The binder in this example covers a patch on a bacterial nucleotidyltransferase domain-containing protein where the start of the chain, a short loop and the end of a helix come together. The patch offers hydrophobic side chains to pack against, along with exposed backbone groups that can form hydrogen bonds.

Target sequence: MSNALYQNSETYLKRLLKDRLPTGSRFFLFGSRAQGTAGFAADIDIGIWPQEPLNDTTLSDLQEIIEDSFVPYHVDLVDFSKISNHFKQQSLKKIIPWN

Starting binder, 94 residues: HLKFAEVKKEIHKIFQKYEGAPEIQRELADAMADLILAGDVSPEVREAAKEVKAARGPEELQERLEKAMMVLFDDPRNKALMQVILERLRELDQ

Modelled complex:
């Protein structure tokens, strides 16, 4: 129904990540949208798990591209190779793989 | 004086606030469409605004409003118009 803007945003983000992340990187939706609890104007929380450490500017460059796109949602890109095990375990309870 | 990314998010946030209030959403959507039609925009953006004005009922309005936002936001050259739209929407949101 009336979520075409979100669906187009999701499609765009999947394509952007596929094109810009190193081969073998996994990426997935987590947080409230993955759990089915997303409310009004909820963030799009995207987890990224690369096979090798990302270049220090990779995520900030992606964020700039997203900010200049049509996507009106706040997008949170999280490098799961760099976060605490506690956050990882909590976030990974429910994800939706994008690749 | 907001950045492009901020203006689009603020416009979207106002419309999301009234998703369940169809008469208010109609008023806001018509105000945005009127400003688009008065502005210098691509034919695609202009047509989307006409479709918003012609929408019948809340479900059709929501669908056409989302399309209009998508095409309006897809071109950073619309920033100045989007700032004017945001100012107007904030006035109506009072």
């Amino acid at each position: 129904m009336s979520n075409a803007l979100y669906q187009n945003s999701e499609t765009y983000l999947k394509r952007l990540l596929k094109d810009r992340l190193p081969t073998g990187s996994r990426f997935f939706l987590f947080g409230s949208r993955a759990q089915g609890t997303a409310g009004f104007a909820a963030d799009i929380d995207i987890g990224i798990w690369p096979q090798e450490p990302l270049n220090d500017t990779t995520l900030s460059d992606l964020q700039e591209i997203i900010e200049d796109s049509f996507v009106p949602y706040h997008v949170d890109l999280v490098d799961f190779s760099k976060i605490s095990n506690h956050f990882k375990q909590q976030s990974l309870k429910k994800i939706i793989p994008w690749n | 004086h907001l950045k492009f990314a901020e203006v689009k998010k603020e416009i979207h946030k106002i419309f999301q606030k009234y998703e369940g209030a169809p008469e208010i959403q109609r008023e806001l959507a018509d105000a945005m469409a009127d400003l688009i039609l008065a502005g210098d925009v691509s034919p695609e953006v202009r047509e989307a605004a006409k479709e918003v004005k012609a929408a019948r009922g809340p479900e059709e309005l929501q669908e056409r409003l989302e399309k209009a936002m998508m095409v309006l936001f897809d071109d950073p050259r619309n920033k100045a118009l989007m700032q004017v739209i945001l100012e107007r929407l904030r006035e109506l949101d009072q």

Every structure and binding outcome described here comes from computational prediction, not from measurement.

The binder meets the target with two helices. On helix 1, F4 and A5 rest on target D68 and E67, while K8 hydrogen-bonds to the backbone of target I66, E67, S69 and V71. Binder K9 and H12 lie against target P72, and Q16 reaches target F40. On helix 4, E66 bonds to the backbone of target A4, and M70 and F73 flank target F70. Each step mutates the baseline, the best design so far, and is compared with it. Mutations always refer to binder positions.

In step 1, K3→R/Q16→E is predicted to yield a much looser binder. The variant cannot be placed on the target with confidence, so there are no new contacts to read. K3 has no steady contact in the baseline, and Q16 lies against target F40. One mutation keeps a positive charge and the other adds a negative one, but this pair alone cannot show which is responsible.

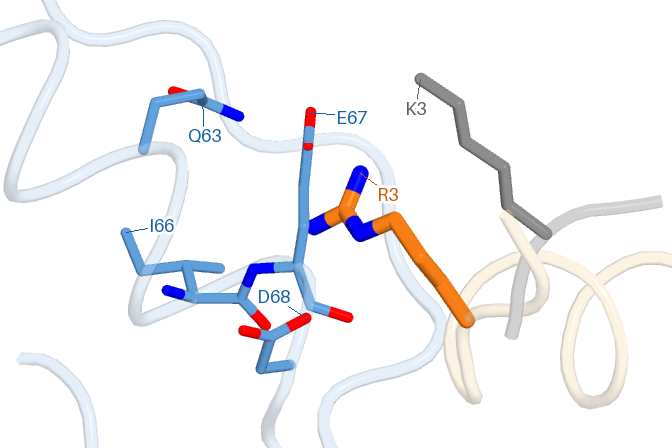
K3→R, with the variant laid onto the baseline pose, near target Q63, I66, E67 and D68; the old side chain is gray, the new one orange and the target's residues blue. The close-ups each come from a single predicted structure, whose polar contacts are dashed; the text goes by what most predictions agree on, which may be fewer bonds.

In step 2, the binder carrying F4→Y/Q16→M binds less well than the baseline, computationally. Tyrosine rests on target D68 as phenylalanine does, and methionine takes over the contact with target F40. The first adds a hydroxyl and the second gives up a polar amide, yet the partners stay the same and do not explain the loss.

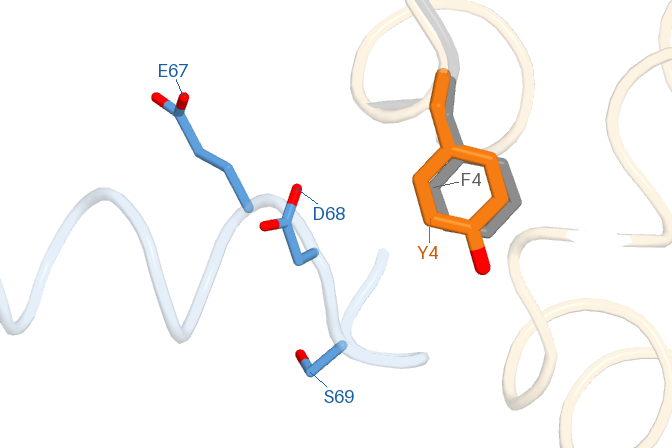
F4→Y beside target E67, D68 and S69.

If A5→S/K9→Y is made in step 3, binding is predicted to be better. Serine keeps alanine's contact with target E67. Where K9 touches only target P72, tyrosine spreads across P72, Y73 and H74, although binder K8 loses its bond to target I66. A broad ring plausibly suits this run of cyclic side chains better than a flexible lysine, though the serine may contribute too. Both mutations enter the baseline.

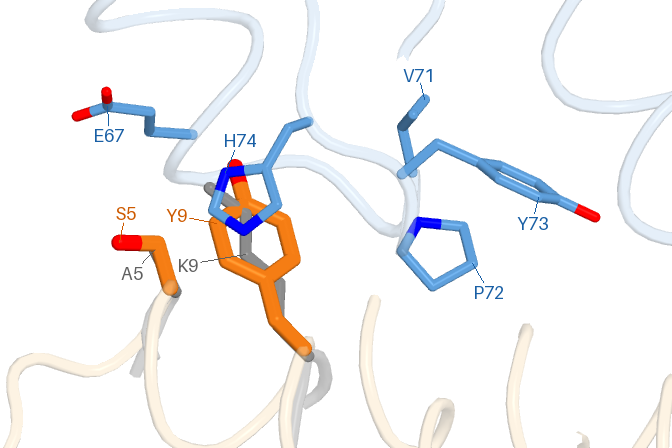
K9→Y and A5→S with target E67, V71, P72, Y73 and H74.

In step 4, Q16→E/D93→V yields a binder modelled as tighter. In the current baseline, Q16 only grazes target F40 and A41. Glutamate settles against F40 and hydrogen-bonds to the backbone of A41, as a carboxylate can do with an exposed amide NH. Position 93, on helix 5, has no steady contact with either side chain, so glutamate is the likelier cause. The loss in step 1 may therefore reflect K3→R or the different surrounding sequence. Both mutations are kept.

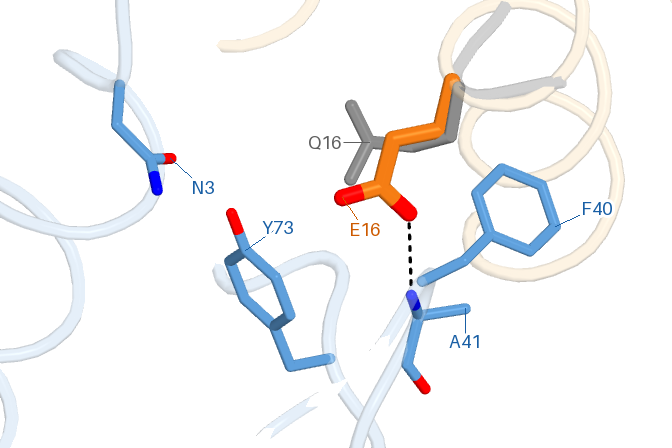
Q16→E among target N3, F40, A41 and Y73.

In step 5, the binder carrying G39→S/K50→E is computed to bind comparably to the baseline. Position 39 sits in a loop and position 50 on helix 3, and neither makes steady contact with the target before or after. Even a charge reversal appears to matter little there, and the baseline stands.

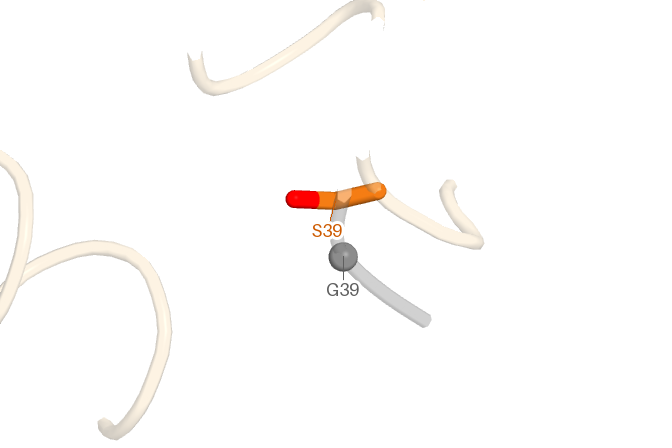
G39→S, with no target residue close enough to draw.

If H12→T is made in step 6, binding is expected to improve. Threonine gives up histidine's hydrogen bond to the backbone of target P72 but still packs against P72 and Y73. Its neighbors adjust: binder E16 gains hydrogen bonds to target N3 and Y73, and binder Y9 leaves P72 and Y73 for target A41. The smaller side chain may let helix 1 seat more favorably, so that one lost bond is repaid nearby. This lone mutation joins the baseline.

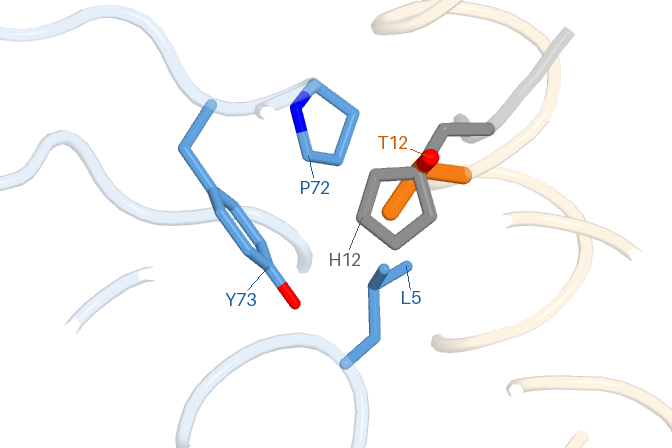
H12→T beside target L5, P72 and Y73.

In step 7, E16→P/M70→L is predicted to give a far looser binder. Proline still touches target F40 but loses glutamate's bonds to N3, Y73 and A41. Binder K8 also loses contact with target P72, and T12 with target Y73. Leucine keeps methionine's partners, target L5, N8 and F70. Proline is the stronger suspect, since it both removes the carboxylate and tends to disrupt a helix, but leucine is not cleared. The pair is discarded.

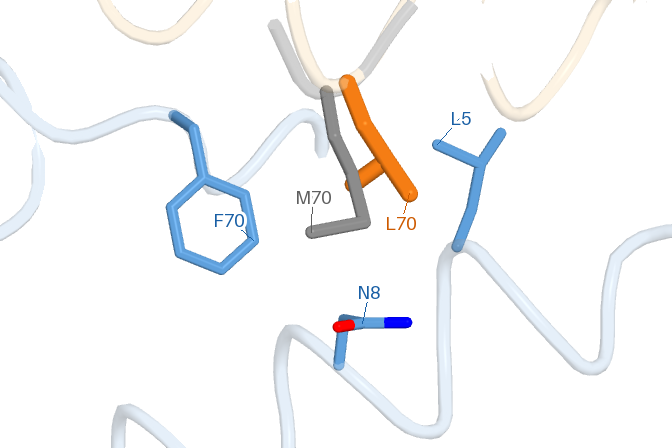
M70→L against target L5, N8 and F70.

In step 8, the binder carrying E87→D binds about as well as the baseline in the model. The mutation shortens an acidic side chain on helix 5 that has no steady contact in either form. Binder E66 stops packing against target A4, with no evident cost, and the baseline is unchanged.

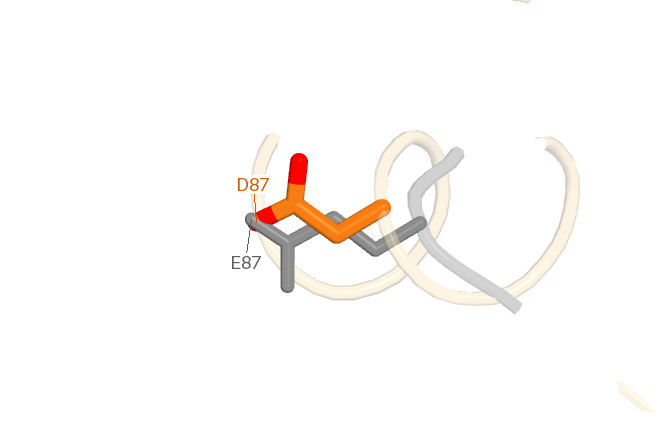
E87→D, with no target residue within drawing range.

If F15→L/D74→A is made in step 9, predicted binding is better. Position 15, on helix 1, has no steady target contact before or after. On helix 4, D74 lies against target F70, whereas alanine only brushes it, and binder E66 gains a bond to the backbone of target L5. Removing a charge from beside an aromatic ring may help, and alanine favors a helix, but leucine could also be adjusting the binder's own packing. Both are carried forward.

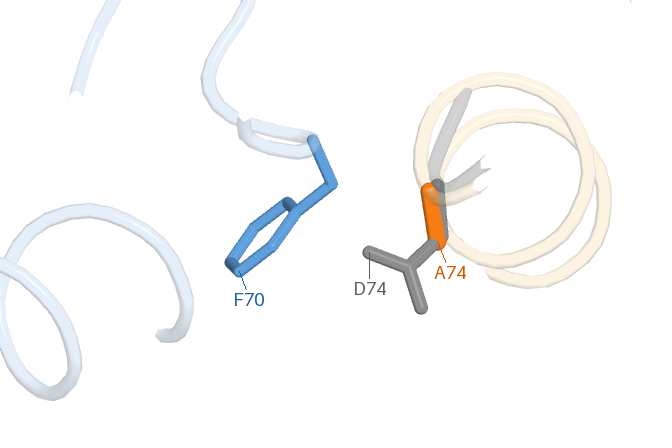
D74→A next to target F70.

In step 10, R56→E/R88→E yields a binder predicted to be equivalent to the baseline. Both positions, one in a loop and one on helix 5, lack steady target contacts. Binder Y9 shifts from target A41 back to P72 and Y73, and K8 loses its contact with P72, so these shifts need not signal a loss by themselves. The mutations are not kept.

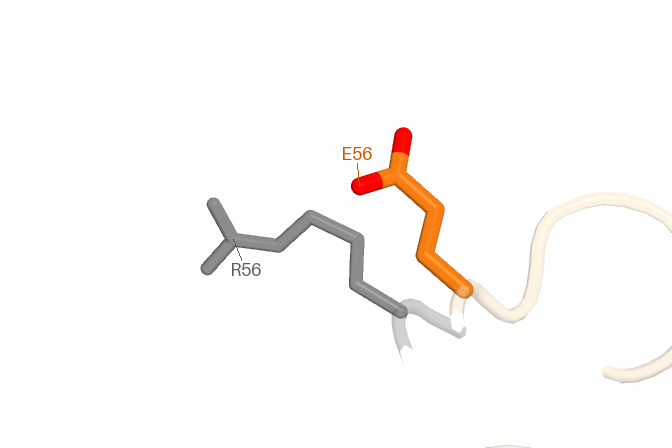
R56→E, with no target residue near enough to appear.

In step 11, the binder carrying F73→L/A74→L is computed to bind far less well than the baseline. L73 still touches target F70 and P72, and L74 now presses on F70. At target L5, however, binder E66 loses its backbone bond and M70 its packing. Losing the flat ring at 73, adding bulk at 74, or both may tilt helix 4 away from L5. The added contact does not compensate, and the pair is dropped.

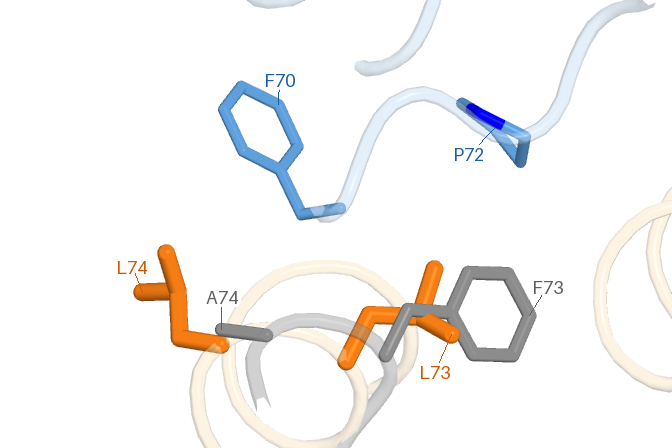
F73→L and A74→L against target F70 and P72.

If K8→M/M70→L is made in step 12, binding is likely to be much poorer, by prediction. No reliable arrangement of the complex emerges. In the baseline, K8 donates hydrogen bonds to the backbone of target E67, S69 and V71, where a helix ends and carbonyls are left exposed. Methionine has a similar reach but no amino group to offer them. That is a persuasive explanation, although M70→L, at target L5, N8 and F70, has now appeared in two large losses. Neither mutation is kept.

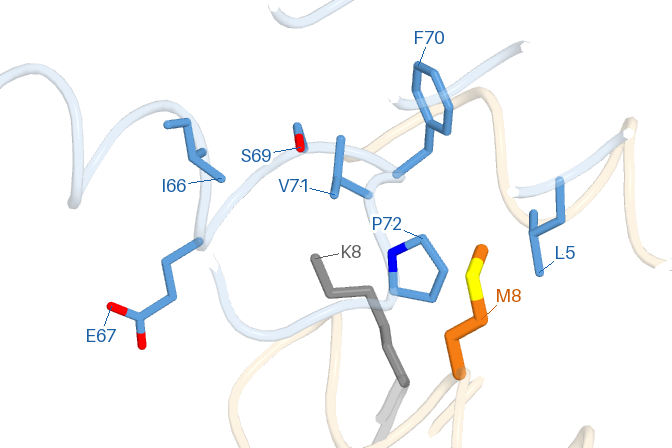
K8→M with target L5, I66, E67, S69, F70, V71 and P72.

In step 13, E19→Q yields a binder expected to match the baseline. This loop residue touches target M1 in both forms, and glutamine adds a hydrogen bond to the backbone of target S2. A bond to a chain end, which is probably mobile and exposed to water, may be worth little. E19 stays.

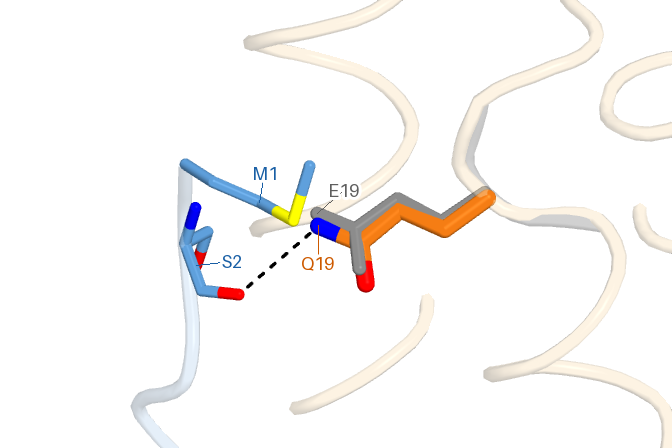
E19→Q beside target M1 and S2.

In step 14, the binder carrying K8→M/Y9→F fares far worse than the baseline in computed binding. Again the complex cannot be modelled with confidence. Phenylalanine removes only the hydroxyl from Y9, which rests on target A41 and H74, while methionine removes the group that bonds to the target backbone. The same result with two different partner mutations points to the loss of K8, though it is never tested alone. The baseline stands.

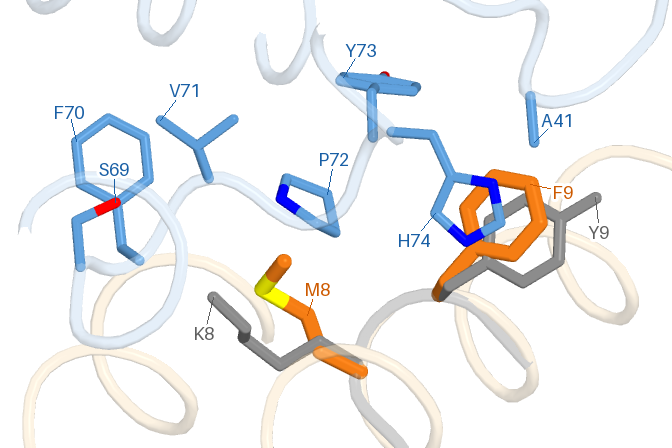
K8→M and Y9→F, with the variant laid onto the baseline pose, near target A41, S69, F70, V71, P72, Y73 and H74.

If M69→F is made in step 15, binding is predicted to be far poorer. Phenylalanine on helix 4 touches target L5, just as methionine does, but binder K8 no longer packs against target V71 or P72. The rigid ring may fail to fit where a flexible chain can, disturbing the way the two helices sit on the target. This single mutation accounts for the loss and is rejected.

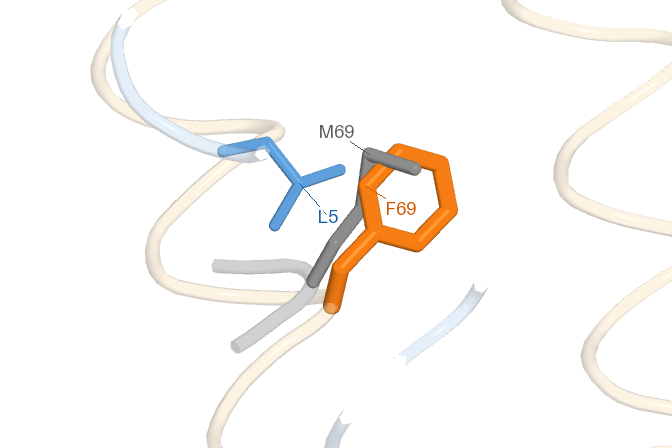
M69→F against target L5.

In step 16, E6→G/E16→S gives a binder modelled as looser. Serine touches target F40 but lacks glutamate's bonds to Y73 and the backbone of A41, and binder Y9 and K13 both lose contact with A41. Serine is probably too short to bridge these partners. Position 6 has no steady contact, but glycine may also destabilize helix 1. The pair is set aside.

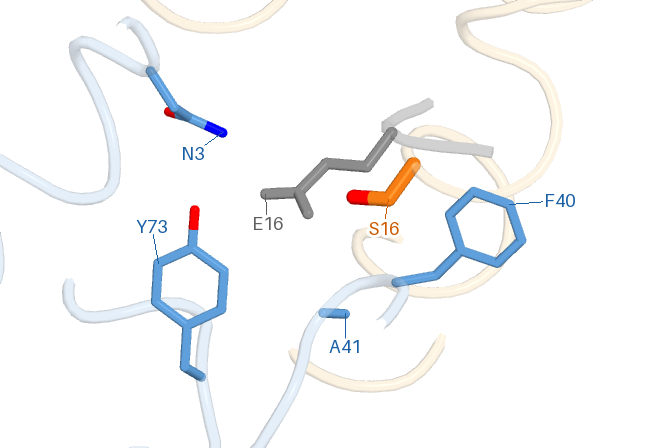
E16→S among target N3, F40, A41 and Y73.

In step 17, the binder carrying F4→L/A74→V compares unfavorably with the baseline in predicted binding. Leucine loses phenylalanine's steady contact with target D68, and binder K8 loses both its bond to target V71 and its packing there. Valine, like alanine, only skims target F70, but is less suited to a helix. The ring at position 4 may help hold K8 in place, though either mutation could be responsible. Neither is kept.

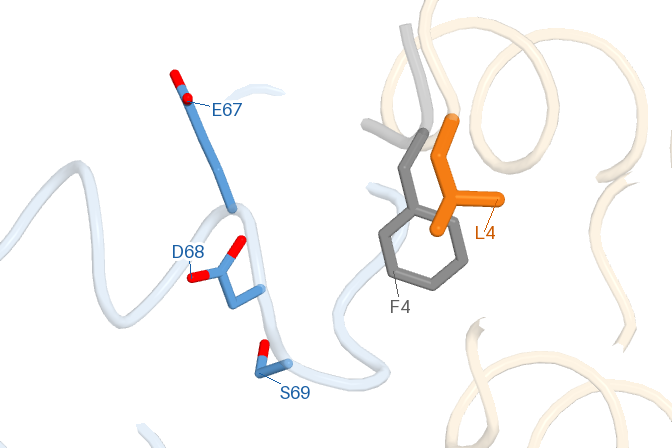
F4→L beside target E67, D68 and S69.

The best design overall is the baseline from step 9, which carries A5→S/K9→Y/H12→T/F15→L/Q16→E/D74→A/D93→V. It is predicted to bind far better than the starting binder, and its interface is modelled with confidence.

Final binder: HLKFSEVKYEITKILEKYEGAPEIQRELADAMADLILAGDVSPEVREAAKEVKAARGPEELQERLEKAMMVLFADPRNKALMQVILERLRELVQ

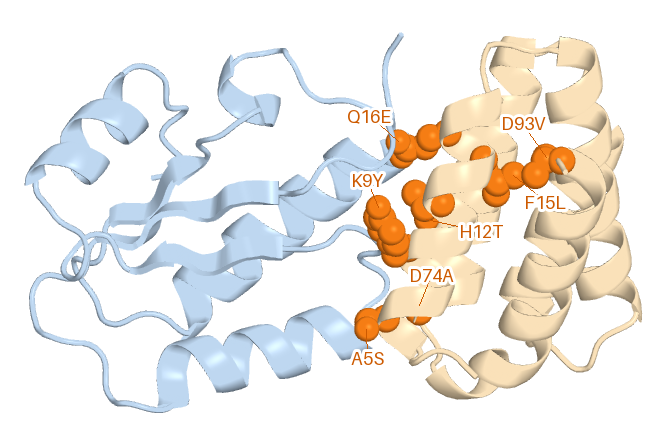
The whole final complex, with the target in pale blue, the binder in pale orange and the side chains that differ from the start as orange spheres.

For this target, the predictions favor a binder that combines backbone hydrogen bonds with well-fitted packing. On helix 1, they favor lysine at 8 to meet the backbone of target E67, S69 and V71, and glutamate at 16 to reach target A41 and Y73. Around these belong phenylalanine at 4 against target D68, a small residue at 5, tyrosine at 9 against target A41 and H74, and compact threonine at 12 over target P72 and Y73.

On helix 4, they favor glutamate at 66 for the backbone of target A4 and L5, flexible methionines at 69 and 70 against L5, phenylalanine at 73 on target F70 and P72, and a small, uncharged residue at 74. Only the preferences at 12 and 69 rest on single mutations; the others are inferred from pairs or from contacts.

The predictions argue against removing the amino group at 8, placing proline or a short side chain at 16, and adding bulk at 69 or 74. Charge changes away from the interface, or an extra bond at its fringe, bring little predicted benefit.